The target is an Ssl1-like domain-containing protein from Eumetazoa.

Target sequence: GIPLKRLYDFNRVFEHHGQVRLGMMRHLYVVVDGSRTMEDQDLKPNRLTCTLKLLEYFVEEYFDQNPISQIGIIVTKSKRAEKLTELSGNPRKHIASLKKAVDMTCHGEPSLYNSLSIAMQTLKLVFYIYYL

Starting nanobody, numbered sequentially rather than by an antibody scheme: QVKLEESGGGLVQAGRSLRLSCAASEHPFSNYGMGWFRQAPGKERESVAVIDSSGSRTSYADSVKGRFTISRDNAKKTLYLQMNSLKPEDTAVYYCAAIHVDNPLDESWGQGTQVTVSS

Backbone model:
């Protein structure tokens, strides 16, 4: 199947005083690898396109199961990380951005550290990270 | 933030029904996903049922599927939980919550309403 990257559970990275634990995943950051090797065509048409199409499907299924949750999407390449989408509970925002991201240039190496740094800037939130 | 007030709780025999209501005071109500959560004595709060801002997507805890129905009326700014076939294990304080679709810091909770199911 599609090379889904390792999943990380960071649900206790930060806890704001007074926040109530819901016992469910509410905030999910998805990190998309946009590095040089994602141009490889061992998956058709290439790894990146395949990953982004599967991520569209994942977003729809995720919100069907978790209708009050929020996703944020981060892309990492060239030893940097950037938000592709802000945290939002609106699946249309994510799907639109993923469709545009098919045209991105894969470059350099990924940075999990910088990806985590972006996710951790949301200090009041318990979040999960999926690396794709 | 949204102000939330639950009502409709009480003491009820197993097998019977209750309908909880949650009235919201903020506009627009349609920017919020909503949910019912419950906490039994000595247990952690758990999700019971959640509904997205438009009402088109819902999700239920396995323990309540087929018995409970969440719904919302955006014109009345009210969230509902229809609880049928109640069991003693449904006994808990039930809380209403509102979560803004785009602002993760905009999360509000009601004070809770007690539901007690006797056998």
């Amino acid at each position: 199947g599609i090379p889904l990257k390792r999943l990380y559970d960071f649900n206790r990275v930060f806890e704001h005083h007074g926040q109530v634990r819901l016992g469910m995943m509410r905030h999910l950051y998805v990190v998309v690898d946009g590095s040089r090797t994602m141009e490889d065509q061992d998956l058709k048409p290439n790894r990146l396109t395949c990953t982004l199409k599967l991520l569209e499907y994942f977003v729809e299924e995720y919100f069907d199961q978790n209708p009050i949750s929020q996703i944020g999407i981060i892309v990492t390449k060239s030893k940097r990380a950037e938000k592709l989408t802000e945290l939002s509970g609106n699946p249309r925002k994510h799907i639109a951005s993923l469709k545009k991201a098919v045209d991105m240039t894969c470059h350099g190496e990924p940075s999990l550290y910088n990806s985590l740094s972006i996710a951790m800037q949301t200090l009041k939130l318990v979040f999960y990270i999926y690396y794709l | 933030q949204v102000k939330l007030e639950e009502s409709g709780g009480g003491l009820v025999q197993a097998g019977r029904s209750l309908r909880l209501s949650c009235a919201a005071s903020e506009h627009p109500f349609s920017n919020y996903g909503m949910g019912w959560f419950r906490q039994a004595p000595g247990k952690e709060r758990e999700s019971v049922a959640v509904i997205d801002s438009s009402g088109s997507r819902t999700s239920y805890a396995d323990s309540v599927k087929g018995r409970f129905t969440i719904s919302r009326d955006n014109a009345k700014k009210t969230l509902y939980l229809q609880m049928n076939s109640l069991k003693p294990e449904d006994t808990a304080v039930y809380y209403c919550a509102a979560i803004h679709v785009d602002n993760p810091l905009d999360e509000s909770w009601g004070q809770g309403t007690q539901v007690t199911v006797s056998s």

All structures and binding changes here are computed, not observed.

## Variant 1

The binder's S59, in CDR2, hydrogen-bonds to the backbone of target Q65 and contacts P67. Its P104, in CDR3, rests against target Q70 and L125. In which direction do S59->Q and P104->V push binding?

Prediction: Upward. This variant becomes the reference, the design to build on.

Q59 bonds to the target's D64 backbone and lies against Q65 and P67, while V104 adds target L87. Glutamine's longer reach or valine's extra hydrophobic contact could be responsible.

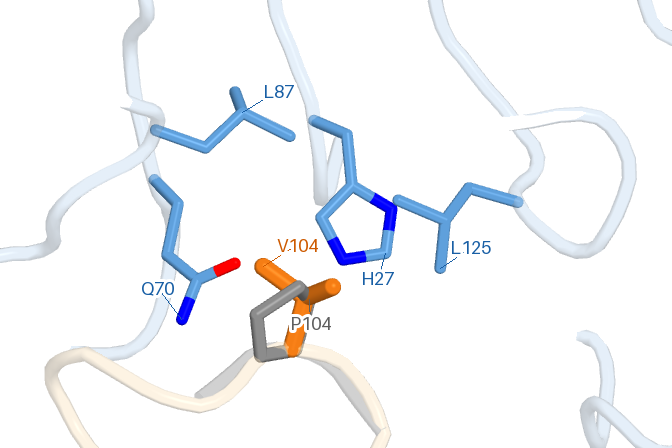
P104->V beside target Q70, L87 and L125, with the old side chain gray, the new orange and the target blue. In every panel, a dashed line is a polar contact in that particular model; the text counts only contacts that most of the models share.

## Variant 2

Binder D52 contacts target P67, and I99 meets R26 and I68. Binder N103 and L105 only graze target Q70 and L125, respectively. What is the effect of D52->N, I99->F, N103->D and L105->Y?

Prediction: Positive. All four enter the reference.

F99 additionally reaches target L22, and Y105 settles against L125; N52 and D103 keep the old contacts. The larger rings plausibly bury more hydrophobic surface, offsetting the loss of binder E107's salt bridge to R26.

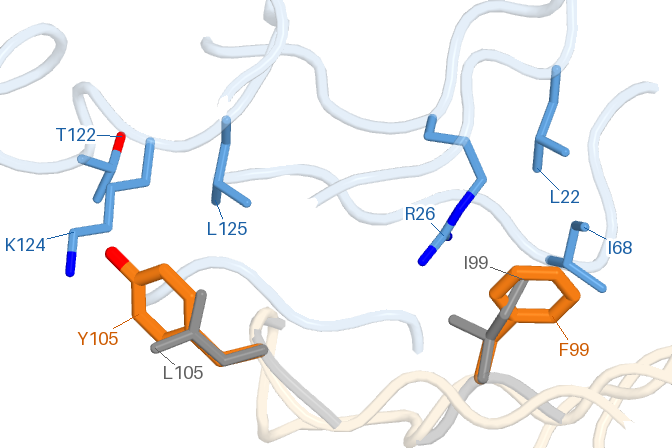
I99->F and L105->Y with target L22, R26, I68 and L125.

## Variant 3

In CDR2, V50 touches target P67 and I68, S53 has no lasting contact, and T58 skims D64 and P67. Binder V104 meets target Q70, L87 and L125. Would you expect V50->L, S53->A, T58->R and V104->P to help engagement?

Prediction: Yes, they should help. This is the new reference.

The CDR2 substitutions find no new partners, P104 keeps L87 and L125, and binder Q59 bonds to Q65's backbone. Binder H100 loses a backbone bond to Q70. Contacts do not explain the gain, though leucine may fit more snugly or proline may stiffen CDR3.

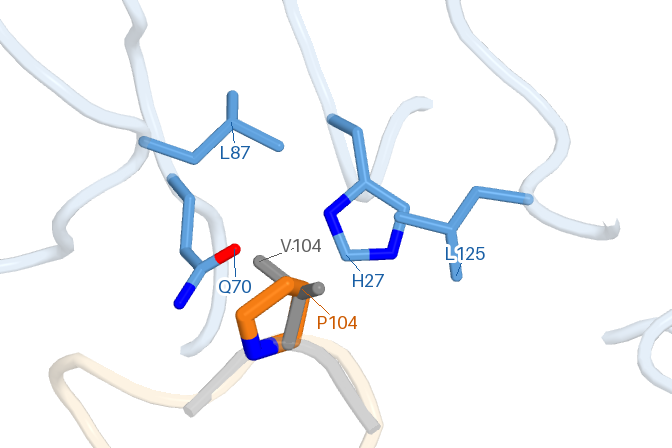
V104->P near target Q70, L87 and L125.

## Variant 4

Binder F99 sits against target L22, R26 and I68, and Y105 against L125. With F99->L and Y105->F, is binding tightened or loosened?

Prediction: Greatly loosened, by the look of it. The reference stays.

L99 trades all those partners for target M25, and binder Q59 loses its backbone bond to Q65. F105 still meets L125, making position 99 the likelier culprit.

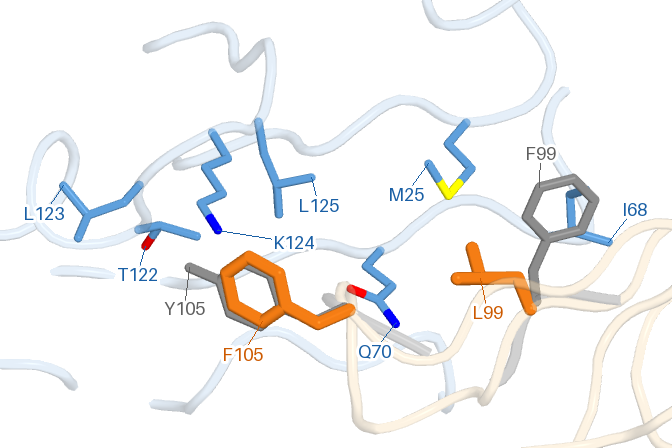
Y105->F and F99->L with target M25, I68 and L125.

## Variant 5

Binder M34, in CDR1, brushes target I68, which F99 contacts along with L22 and R26. How would you characterise M34->G with F99->G?

Prediction: Very unfavourable: binding suffers, and neither is kept.

G99 only skims target M24 and M25, and the binder's framework F37 moves from L22 to M24. Removing the ring probably leaves a gap, while losing the normally buried M34 may weaken the nanobody's core.

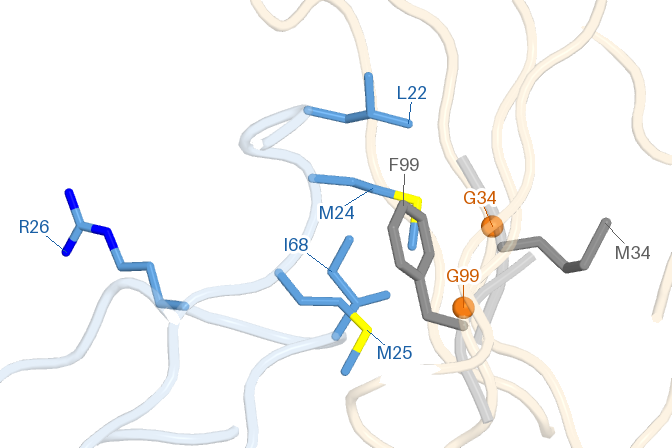
F99->G and M34->G near target L22, M24, M25 and I68.

## Variant 6

Binder L50 contacts target P67 and I68, F99 spans L22, R26 and I68, and R58 and E107 touch the target only lightly. What affinity change is expected from L50->V, R58->T, F99->I and E107->Y?

Prediction: A large decrease. The reference stands.

The binder shifts: V50 adds target M24, but I99 retains only faint contacts, T58 grazes P67, and Y107 finds no stable partner. Smaller side chains at 50 and 99 may fail to hold the pose.

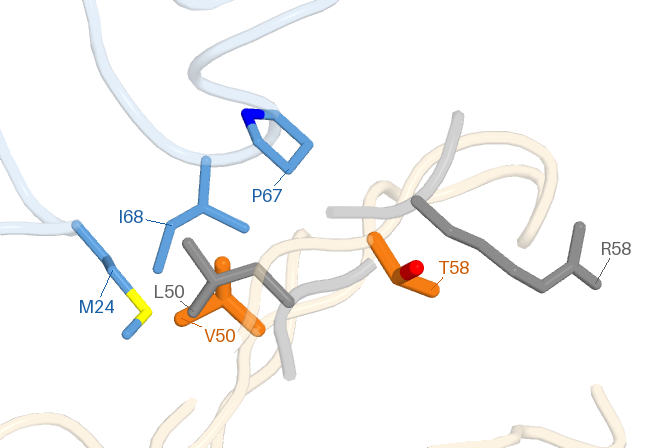
L50->V and R58->T with target M24, P67 and I68.

## Variant 7

Binder G33, in CDR1, just reaches target I68, part of F99's patch. Which way do G33->Y and F99->H push binding?

Prediction: Sharply downward. Both are discarded.

Y33 meets target M25 and I68 and hydrogen-bonds to the S69 and G89 backbones. H99 bonds to target H27 and contacts M24 and M25. However, the pose shifts, parting binder F37 from L22 and N52 from P67. The new bonds apparently cannot repay the disrupted packing.

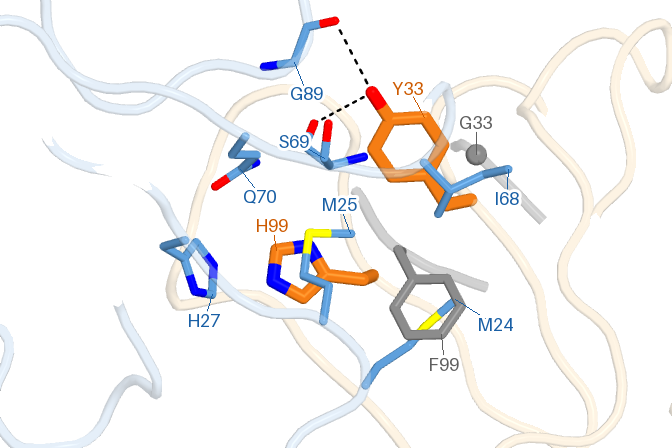
F99->H and G33->Y among target M25, H27, I68, S69 and G89.

## Variant 8

Binder L50, R58 and F99 face the target's D64, P67 and I68 region, with F99 also reaching L22 and R26; Y105 covers L125. What is the effect of L50->V, R58->T, F99->I and Y105->L?

Prediction: Negative, strongly so. The reference is unchanged.

These restore starting residues. V50 and T58 keep the same partners, but I99 misses L22 and L105 scarcely reaches L125. This supports the value of the rings without isolating either.

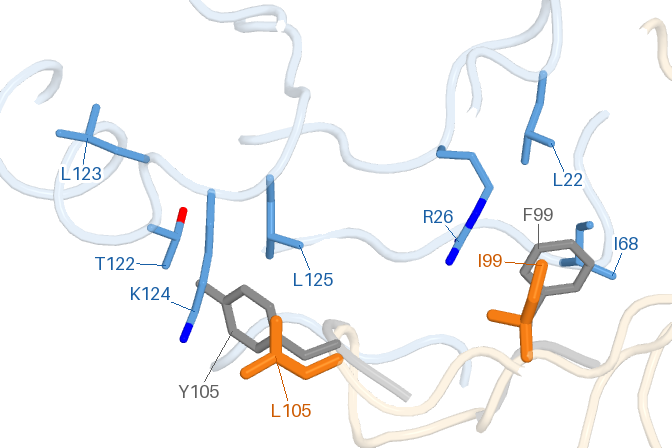
Y105->L and F99->I beside target L22, R26, I68 and L125.

## Variant 9

Binder D102 hydrogen-bonds to target S88 and forms a salt bridge with K93. Binder N52 touches P67, F99 contacts L22, R26 and I68, and E107 grazes Q19 and R26. Should N52->I, F99->W, D102->F and E107->H help engagement?

Prediction: No, they should hinder it severely. None is retained.

No reliable binding arrangement emerges, so explanations are tentative. Phenylalanine cannot supply aspartate's polar interactions, and tryptophan may crowd position 99.

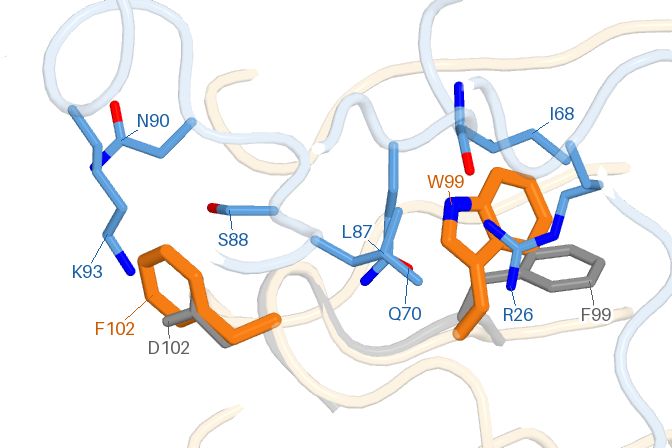
D102->F and F99->W, laid onto the reference pose, near target R26, I68, S88 and K93.

## Variant 10

Binder V101 makes backbone hydrogen bonds to target Q70 and G89. Binder L50 contacts P67 and I68, P104 contacts L87 and L125, and Y105 shares L125. Do L50->Y, V101->Q, P104->D and Y105->I tighten or loosen binding?

Prediction: They appear to loosen it greatly, so the reference remains.

The binder's placement is uncertain. An aspartate facing leucines would be costly to bury, though any of these substitutions could contribute.

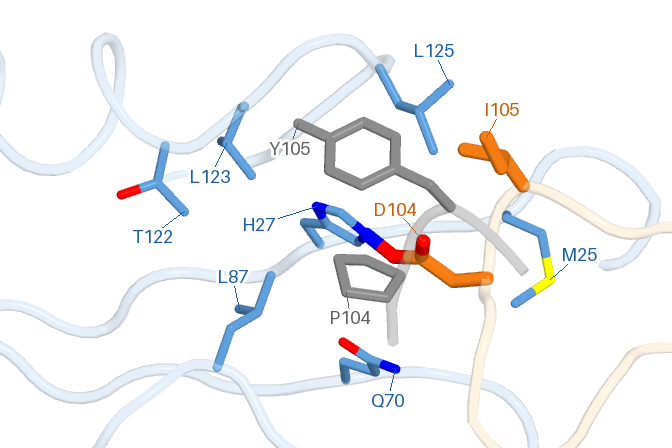
Y105->I and P104->D near target Q70, L87 and L125.

## Variant 11

Binder R58 only brushes target D64 and P67, whereas D102 pairs with S88 and K93. How would you characterise R58->G with D102->M?

Prediction: Highly unfavourable. The pair is dropped.

The complex cannot be modelled with confidence. Methionine's inability to form the salt bridge is the natural suspect, but glycine could also make CDR2 floppier.

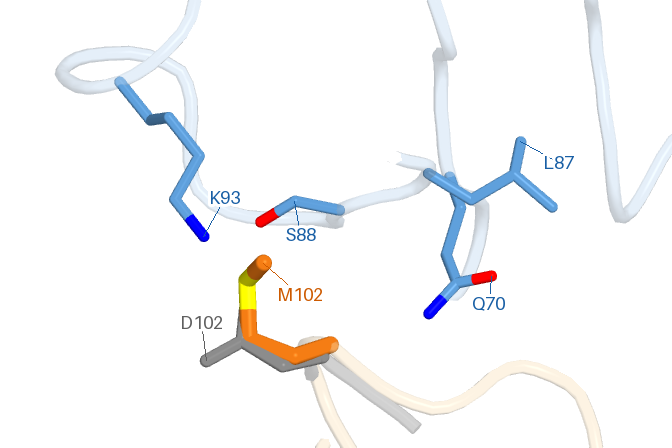
D102->M, laid onto the reference pose, beside target S88 and K93.

## Variant 12

Binder L50 and F99 share target I68, with L50 also touching P67 and F99 touching L22 and R26. What affinity change is expected for L50->V with F99->G?

Prediction: A steep decrease. The reference holds.

V50 keeps its partners, but G99 merely grazes target M24 and M25. The pose moves, and framework W109 loses target L22. As in variant 5, the missing ring is the probable cause.

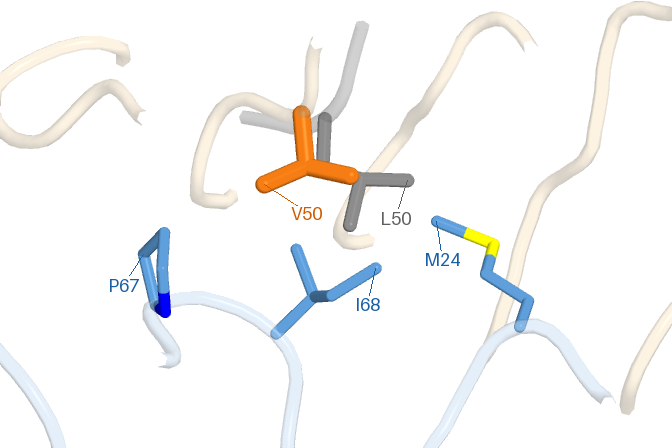
L50->V with target M24, P67 and I68.

## Variant 13

Binder N52 lies against target P67, and E107 lightly touches Q19 and R26. In which direction do N52->F and E107->I push binding?

Prediction: Far downward. Neither carries forward.

No dependable pose results. A ring may not fit beside P67, or isoleucine may suit the polar surroundings of 107 poorly.

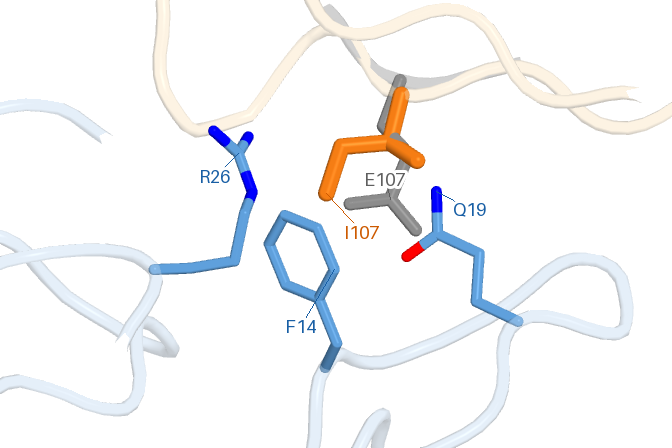
E107->I, laid onto the reference pose, near target Q19 and R26.

## Variant 14

Binder N52 meets target P67, D102 engages S88 and K93, P104 touches L87 and L125, and Y105 shares L125. What do N52->W, D102->E, P104->V and Y105->F do to binding?

Prediction: Harm, and a lot of it. The reference stays.

The pose is again unresolved. Valine at 104 was tolerated earlier, so suspicion falls more on tryptophan's bulk or on glutamate, which keeps the charge but places it farther out.

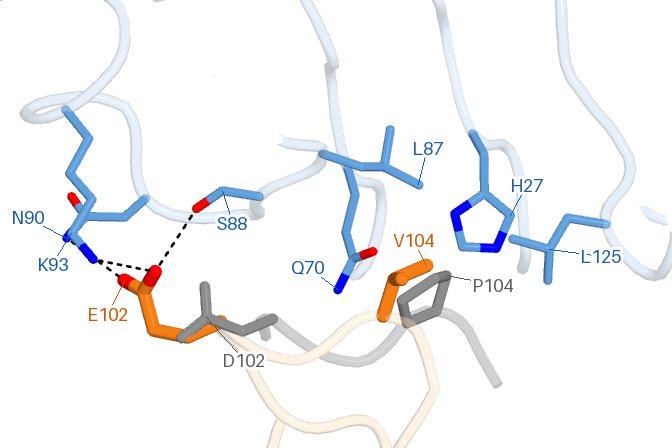
D102->E and P104->V near target L87, S88, K93 and L125.

## Variant 15

Binder R57 forms a salt bridge with target D64, which R58 grazes. Binder V101 nestles against G89, and Y105 against L125. Would you expect R57->H, R58->K, V101->S and Y105->F to aid engagement?

Prediction: No, engagement should suffer badly. All are set aside.

H57 offers D64 a hydrogen bond instead, and K58 has no steady partner. S101 keeps its backbone bonds but loses the packing against G89, while F105 adds target K124. The lost charge pairing and packing may together explain the drop.

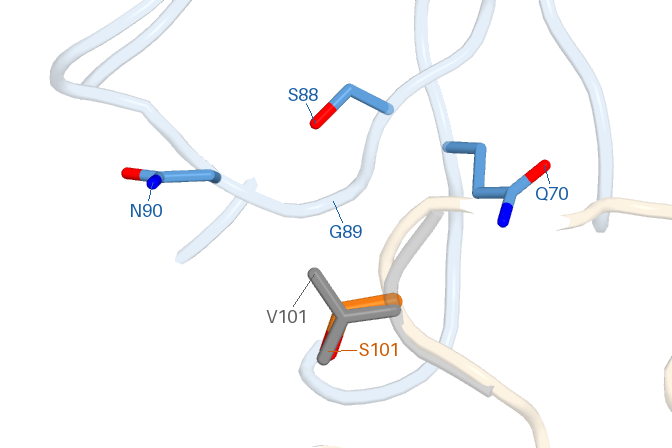
V101->S beside target Q70 and G89.

## Variant 16

Binder L50 contacts target P67 and I68, V101 bonds to Q70 and G89, Y105 covers L125, and E107 skims Q19 and R26. With L50->K, V101->I, Y105->W and E107->L, is binding tightened or loosened?

Prediction: Much loosened, it seems. The reference is retained.

No trustworthy pose is found. Lysine would bring a charge to a hydrophobic patch, and the larger residues at 101 and 105 might crowd CDR3.

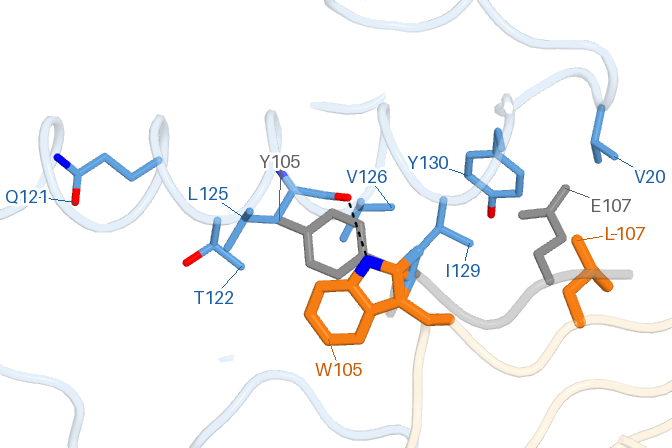
Y105->W and E107->L near target V20, T122 and L125.

## Variant 17

Binder N52 touches target P67, R57 pairs with D64, F99 spans L22, R26 and I68, and V101 bonds to Q70 and G89. How would you characterise N52->S, R57->L, F99->L and V101->I?

Prediction: Strongly unfavourable. None is adopted.

The binding geometry is uncertain. Giving up both the D64 salt bridge and the ring at 99 probably removes too much support.

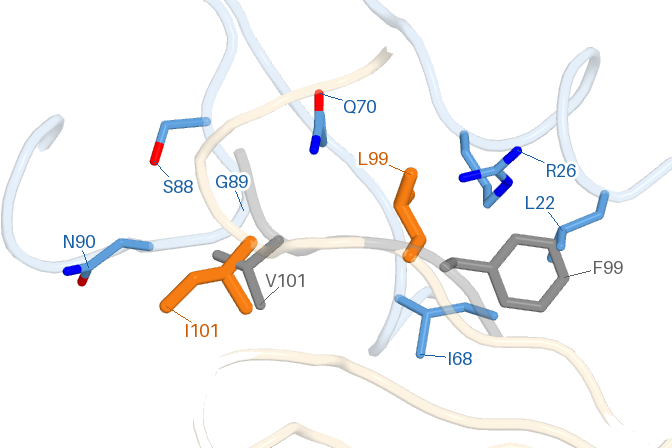
V101->I and F99->L near target L22, R26, I68, Q70 and G89.

## What the target wants

Variant 3 is the best design, with a confidently modelled interface and predicted binding far better than the start's. It carries V50->L, D52->N, S53->A, T58->R, S59->Q, I99->F, N103->D and L105->Y.

Final sequence: QVKLEESGGGLVQAGRSLRLSCAASEHPFSNYGMGWFRQAPGKERESVALINASGSRRQYADSVKGRFTISRDNAKKTLYLQMNSLKPEDTAVYYCAAFHVDDPYDESWGQGTQVTVSS

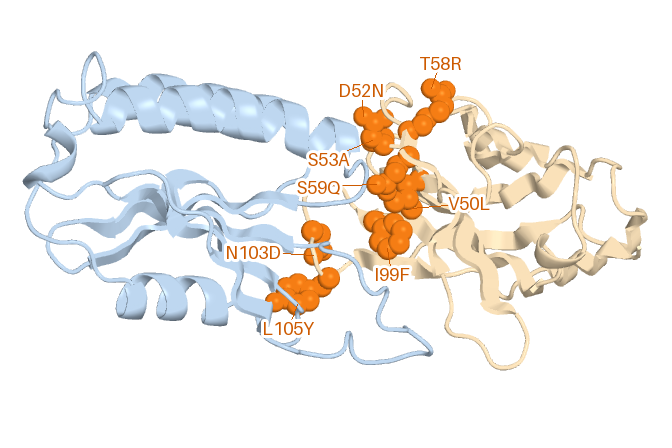
The final complex, with the target pale blue, the binder pale orange and side chains that differ from the start as orange spheres.

Substitutions always came in groups, so individual preferences are inferred. The predictions favor hydrophobic cover: phenylalanine at binder 99 against target L22, R26 and I68, leucine at 50 against P67 and I68, and proline at 104 and tyrosine at 105 around L125. Framework F37 and W109 also cover L22.

They favor polar anchors too: binder R57 for target D64, Q59 for Q65's backbone, and D102 for S88 and K93. Compact residues suit binder 52, where asparagine meets P67, and 101, where valine's backbone bonds to Q70 and G89.

The predictions argue against replacing F99 or D102, adding bulk at 52, putting charge at 50 or 104, and giving up R57's salt bridge.